Interviewer: The target is a UBC core domain-containing protein from Cyanophyceae, possibly a single domain of it, and the starting design is a 64-residue minibinder.

Target sequence: MGAKDQSFFVRIAFSNEPIDTGWMEPGIVRWGTGSTDTYLVKFIPPTTHTINCDEVGSLTVPLPAMVFVGKGLKYWVWAIQEQEFTPQAPAFHVPLPNVYSSGQVCWGVNEPPAANGLSINHTWNLFISSIFTNHLTISKSQKYRKDIRQQLLKLHKRCRRATYPVSDLVPIGNQKSVAMLVQEILDEPIA

Starting design: HKLTAAERRQIDEQIDQLMYQLDALEQRVEESGREPTPAQAERLAQLWEQIFALHRILTEDDAQ

Here is the predicted structure of the unmutated complex.
Amino acid sequence: MGAKDQSFFVRIAFSNEPIDTGWMEPGIVRWGTGSTDTYLVKFIPPTTHTINCDEVGSLTVPLPAMVFVGKGLKYWVWAIQEQEFTPQAPAFHVPLPNVYSSGQVCWGVNEPPAANGLSINHTWNLFISSIFTNHLTISKSQKYRKDIRQQLLKLHKRCRRATYPVSDLVPIGNQKSVAMLVQEILDEPIA
Amino acid sequence: HKLTAAERRQIDEQIDQLMYQLDALEQRVEESGREPTPAQAERLAQLWEQIFALHRILTEDDAQ
């Protein structure tokens, strides 16, 4: 991994009585502990994924860059149009079922572990390997507003498309950035 | 009932044919520069319903 990863680790290690993250997988761009919960932000670069859609089957599709956030037992995911992570990136609805309009992941009957540096990759894999259903499929594509699975099937069938058509992403309301959404998660009152 | 290989190929061919019709209709709508007419919207909906129904048959067969 590059110099940025080593610099980040060194900064953490310099605090007296440091919090030690341990070894962190590539893509973790933010980490912290609150009074009750650990939180992390993981960046997933734009790439091809094999996903399982109910009624449609296994699809191999490009997906946009995504930002996956965990705090306690709750998780969120958003898309960005950029190829590299920046916290100022405007956030978009991910082009996947099973994610609420807020970005919060609907786990159904699955029970993800609490978010931490050891679990975040497992939880991402749990999400991306889950069965994507007809739940929460609306308003995640400009072209296929009624059901995002239509966009996913079209991308799968086209074979030649190497990247997700990011102009088709649907903006999060009020055009919030990733940084703003993460801060809202961190500011949420304890119930 | 498990599908034969020939039956699966026939279903795949039907899906491909429906996708071709869908692409052609979408192209006509895009070339018009307007929203689909009610008739076009209904036909698009029917094509998607048929495509999903055929995929469901294949998915259910895979589960056996």

How does the binder sit?

Designer: Every structure and outcome here is computed, and none is measured. Two binder helices meet the target. On helix 1, M19 lies against the target's K154 and K157, while D23, E26 and E30 form salt bridges in the patch around its K143 and K154. On helix 2, W48, F52 and H55 cover a surface that includes the target's V56, Y144, Q150 and L153, and R56 pairs with its E55.

Interviewer: What does the mutation E26G do in binder helix 1?

Designer: The variant is predicted to bind more weakly than the start. Glutamate bridges to the target's K143 and K154, and both hydrogen-bonds to and rests on its Y144. Glycine has no side chain to do this, and new contacts with target K157 elsewhere apparently fail to compensate.

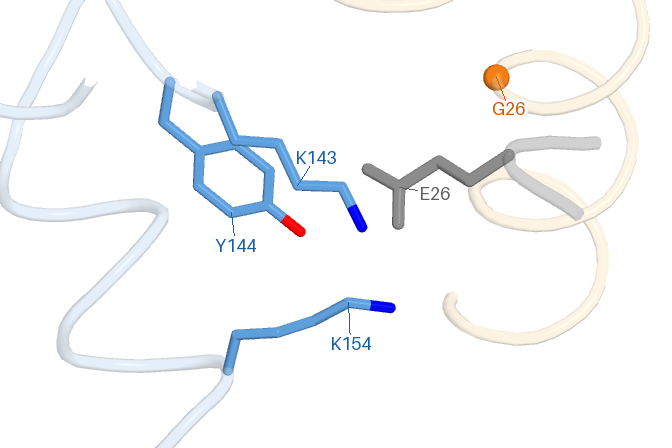
E26G beside target K143, Y144 and K154, with the old side chain in gray, the new residue in orange and target residues in blue. Dashes in these pictures mark polar contacts in a single prediction; a bond that most other predictions lack is treated as absent in the text.

Interviewer: And L22V, on the same helix?

Designer: Predicted binding is weaker. Leucine only grazes the target's K154, and the shorter valine makes no lasting contact. That explains little, though valine's lower preference for helices may contribute.

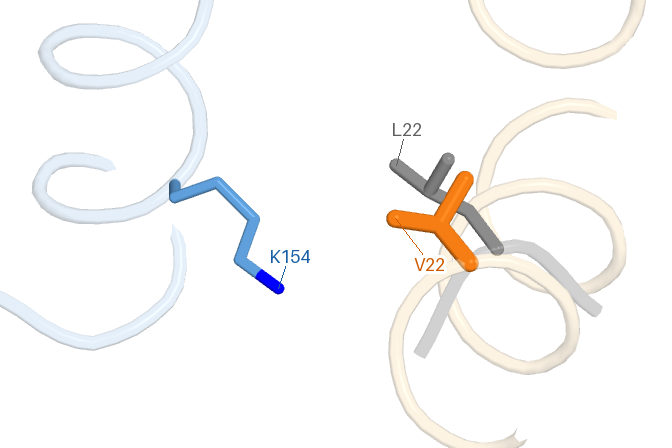
L22V near target K154.

Interviewer: What about E26L?

Designer: It is predicted to bind more weakly than the start. Leucine still lies against the target's Y144, but gives up the hydrogen bond and the salt bridges. Nonpolar contact alone seems a poor substitute for an acid beside these lysines.

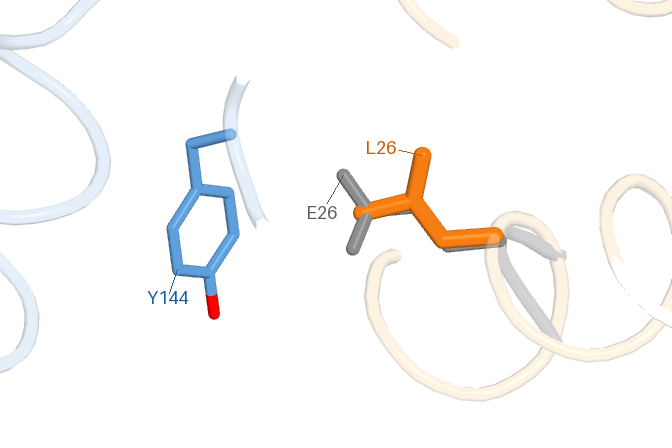
E26L beside target Y144, with the old binder overlaid on the new pose.

Interviewer: How does H55I fare in helix 2?

Designer: Predicted binding is weaker, so the start remains the running best. Isoleucine keeps histidine's contacts with the target's V56 and L153, but its side chain cannot hydrogen-bond to the V56 backbone, a likely cost.

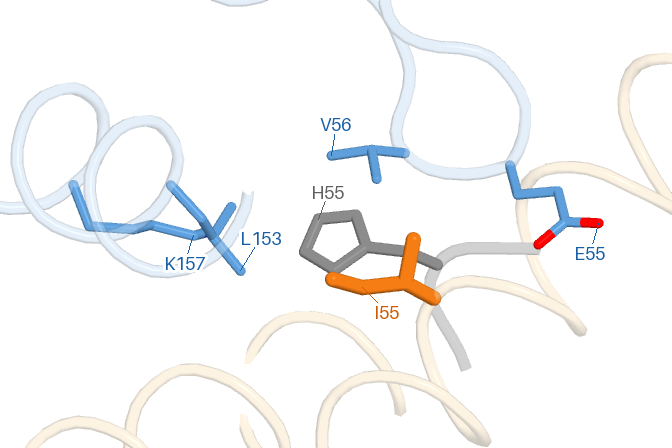
H55I among target E55, V56, L153 and K157.

Interviewer: What happens with E49Q, also in helix 2?

Designer: This variant is predicted to bind more tightly and becomes the running best. Neither glutamate nor glutamine holds a contact with the target, so the effect of removing the charge looks indirect. Binder I15 now meets target K157, binder I51 meets target L153, and binder H55 moves its hydrogen bond from the backbone of target V56 to that of S58. The contacts don't reveal why.

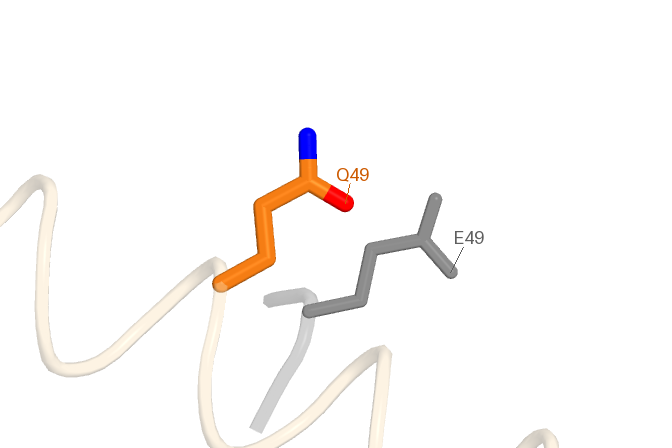
E49Q, with no target residue near enough to be drawn.

Interviewer: With Q49 carried forward, what does T59S do?

Designer: It weakens predicted binding. Threonine sits against the target's G57 and S58, whereas serine only brushes its V56 and G57. Binder H55 also loses its bond to S58, so threonine's methyl group may help seat this end of the binder on the target strand.

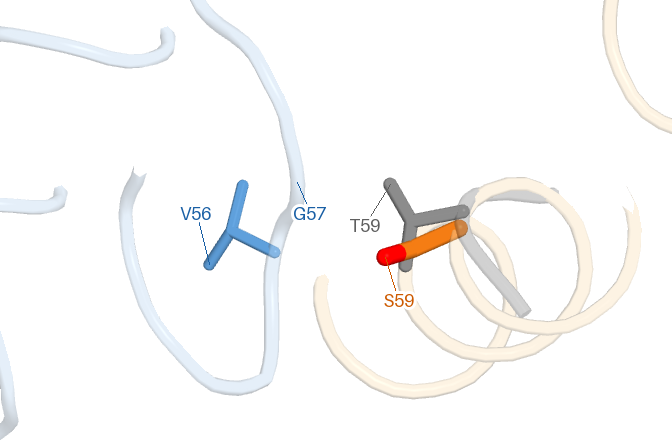
T59S near target V56 and G57, with the old binder overlaid on the new pose.

Interviewer: And H55W?

Designer: Predicted binding is much weaker. In the running best, histidine nestles among the target's V56, L59, L153 and H156. Tryptophan keeps those contacts and reaches K157, but bonds to the backbone of V56 instead of S58. Binder W48, I51 and R56 all lose contacts, suggesting that the larger ring unsettles its neighbours.

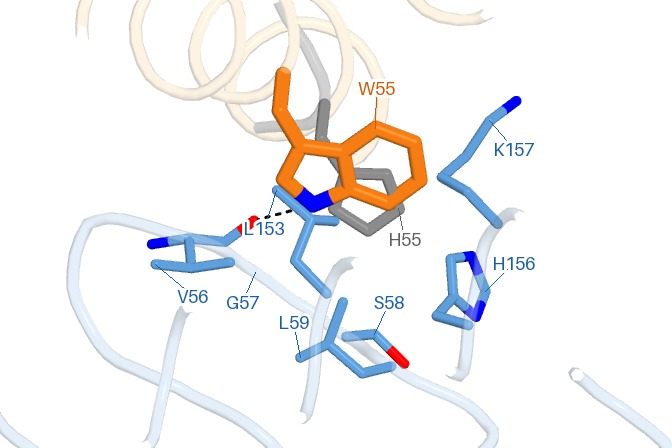
H55W among target V56, S58, L59, L153, H156 and K157.

Interviewer: What does H55I do now that Q49 is present?

Designer: Here it is predicted to bind much more weakly than the running best. Isoleucine retains the target's V56 and L153 but loses L59, H156 and the bond to S58. Histidine does more in this background, which may be why replacing it costs more.

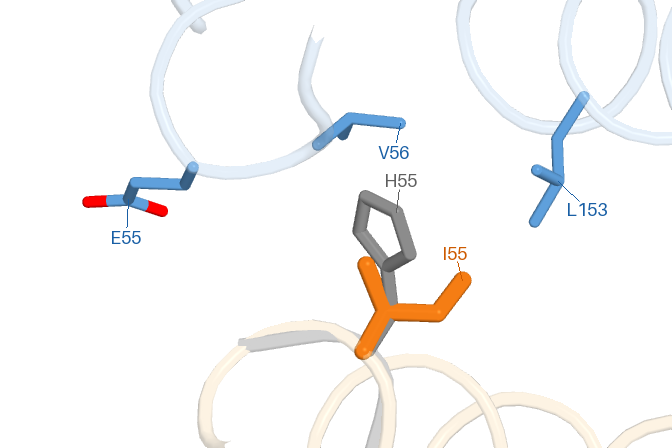
H55I near target E55, V56 and L153, with the old binder overlaid on the new pose.

Interviewer: And the smaller side chain of H55V?

Designer: That gives weaker predicted binding. Valine likewise reaches only the target's V56 and L153. Binder T59 gains a hydrogen bond to the V56 backbone, which might explain why the drop is smaller than with isoleucine in this background.

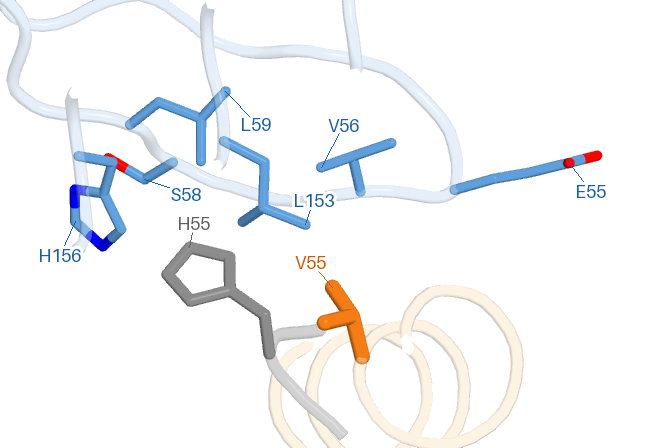
H55V among target V56, S58, L59, L153 and H156.

Interviewer: What about R56M, next along helix 2?

Designer: Predicted binding is stronger, and M56 joins Q49 in the running best. Like arginine, methionine lies against the target's E55 and V56 and keeps a backbone hydrogen bond with V56. Arginine's original salt bridge is already absent in the Q49 design, so a flexible, uncharged chain may suit the site better. Binder T59 also gains a bond to the target's S58 backbone, while binder M19 loses target K157.

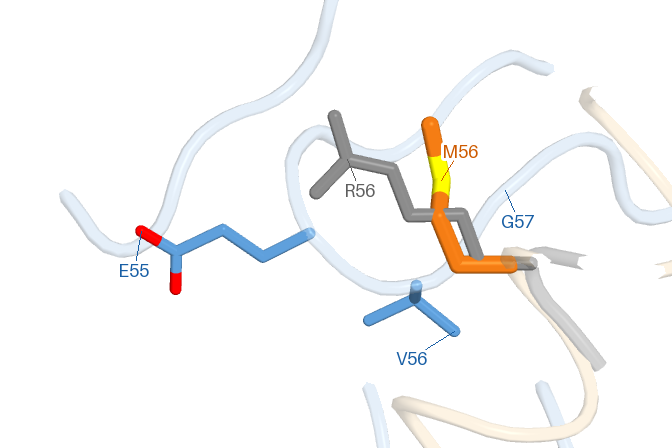
R56M beside target E55, V56 and G57.

Interviewer: From that design, how does H55S fare?

Designer: The variant is predicted to bind far more weakly. Serine touches only the target's V56, giving up G57, L59, L153, H156 and the bond to S58. It is polar, but probably too short to span the site.

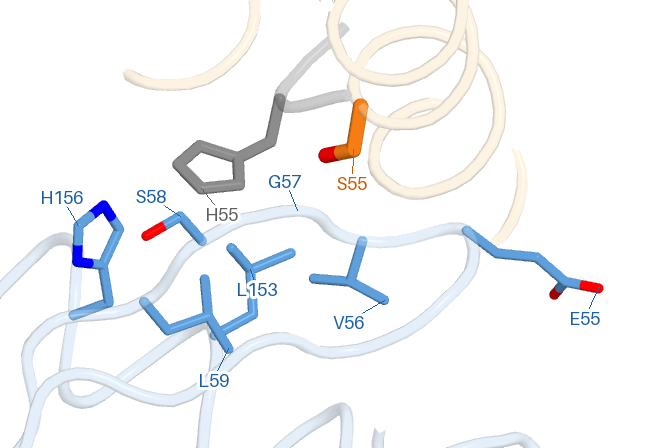
H55S among target V56, G57, S58, L59, L153 and H156.

Interviewer: What does M56I do?

Designer: It makes predicted binding much weaker. Isoleucine merely skims the target's E55 and loses methionine's contact and backbone bond with target V56. Unlike arginine and methionine, it branches next to the backbone, which may obstruct a close approach.

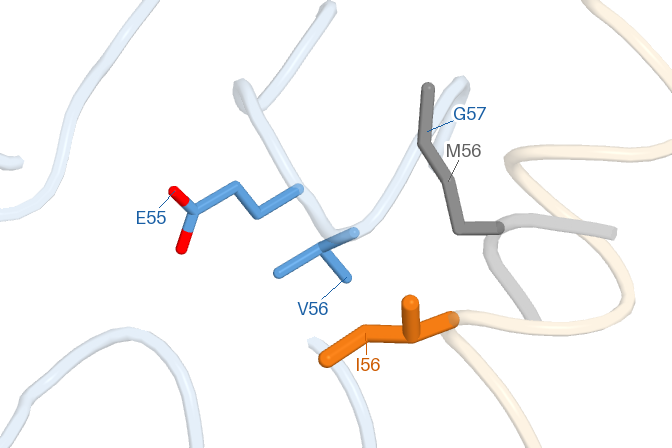
M56I beside target E55, V56 and G57.

Interviewer: Back on helix 1, what about D23K?

Designer: Predicted binding is far weaker. Aspartate forms salt bridges with the target's K154 and R158, and lysine would presumably repel both. The variant has no reliably predicted placement, so its contacts are unknown.

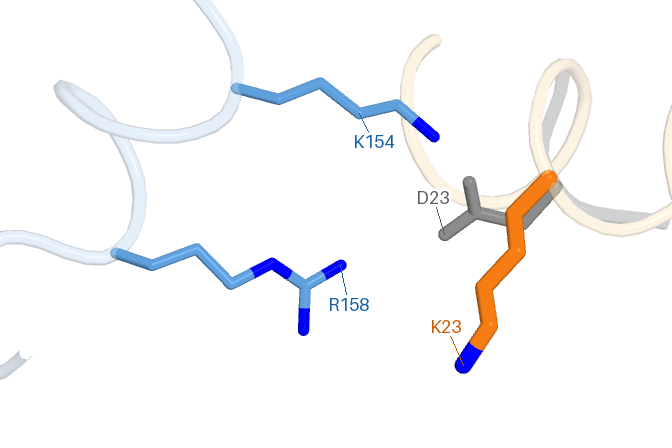
D23K near target K154 and R158, with the variant overlaid on the earlier design's pose.

Interviewer: And W48N in helix 2?

Designer: It is predicted to bind much more weakly. Tryptophan spreads across the target's Y144, Q150 and K154, a surface that small, polar asparagine is unlikely to cover. Again, it is uncertain how the variant would sit.

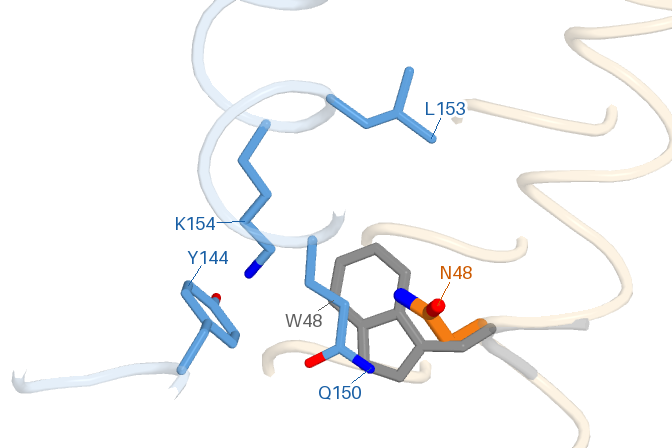
W48N near target Y144, Q150, L153 and K154, with the variant overlaid on the earlier design's pose.

Interviewer: What happens with E26V?

Designer: Much weaker binding is predicted. Valine hardly reaches the target's K143, and glutamate's salt bridges and its bond to target Y144 disappear. Binder D23 also loses its bridge to target R158. As with glycine and leucine, the missing carboxylate is the likely cause.

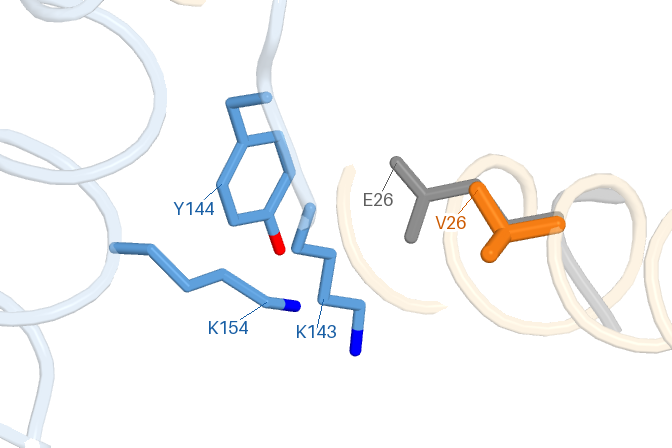
E26V beside target K143, Y144 and K154.

Interviewer: How about F52Y in helix 2?

Designer: This variant is predicted to bind far more weakly. Phenylalanine fits among the target's V56, R149, Q150 and L153, while tyrosine keeps only L153. Binder M56 and T59 lose their hydrogen bonds to the target strand too, suggesting that the site cannot accommodate the added hydroxyl.

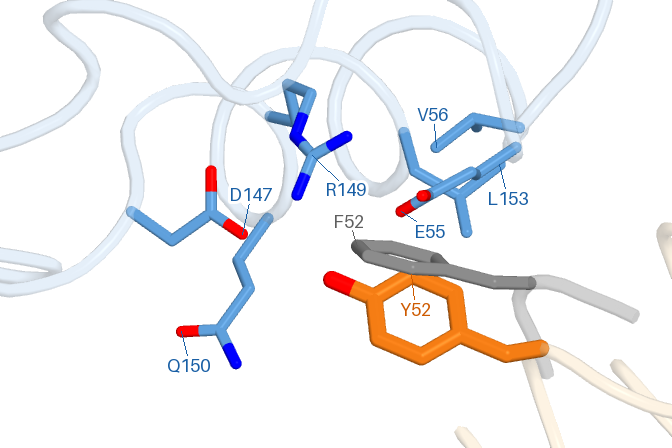
F52Y among target V56, D147, R149, Q150 and L153.

Interviewer: And I51L, beside it?

Designer: It is predicted to bind more tightly and becomes the running best. Leucine touches the target's L153 more lightly than isoleucine does. Binder L22 settles against target K154, while binder D16 and M19 lose contacts with target K157 and L153, respectively. These changes don't explain the gain, though leucine's greater preference for helices may help.

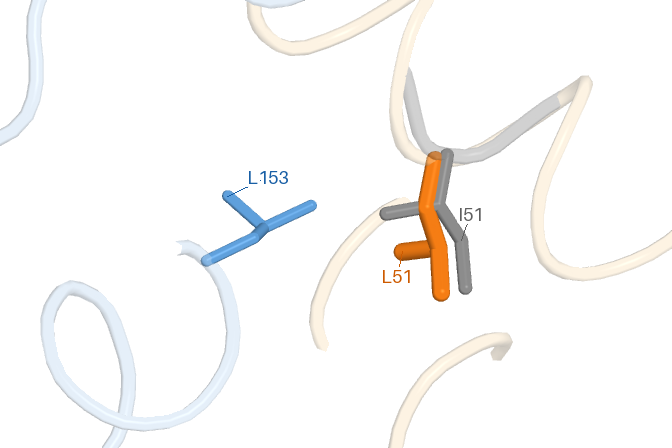
I51L near target L153.

Interviewer: Which design is best overall?

Designer: The one carrying E49Q, R56M and I51L. It is predicted to bind much more tightly than the start, and its interface is modelled with confidence.

Final design: HKLTAAERRQIDEQIDQLMYQLDALEQRVEESGREPTPAQAERLAQLWQQLFALHMILTEDDAQ

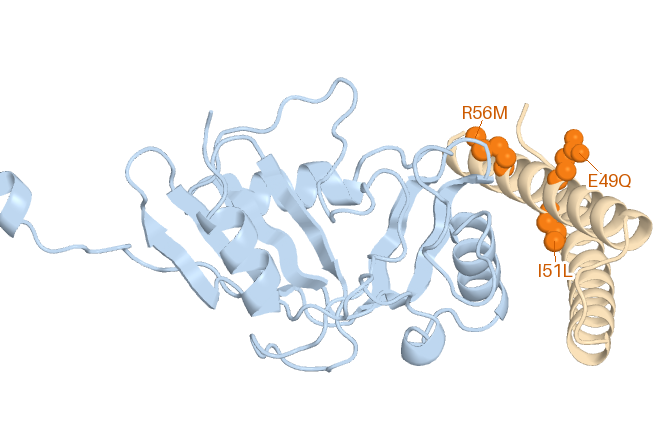
The final complex, with the target in pale blue, the binder in pale orange and the side chains changed by E49Q, I51L and R56M as orange spheres.

Interviewer: What does this target want from a binder?

Designer: On helix 1, the predictions favor acids at binder positions 23 and 26, facing the target's K143, K154 and R158, with E26 also bonding to its Y144. On helix 2, they favor a broad aromatic tryptophan at 48, phenylalanine at 52, and histidine at 55, which combines a close fit with a hydrogen bond to the target backbone. Flexible methionine at 56 and threonine at 59 suit the target strand around V56 to S58. Glutamine at 49 and leucines at 22 and 51 are also preferred, for less clear reasons.

The predictions disfavor removing or reversing those acidic charges at 23 and 26, shrinking W48 or T59, adding a hydroxyl to F52, and branching close to the backbone at 22 or 56. At binder position 55, the larger, smaller and aliphatic replacements all give weaker predicted binding than histidine.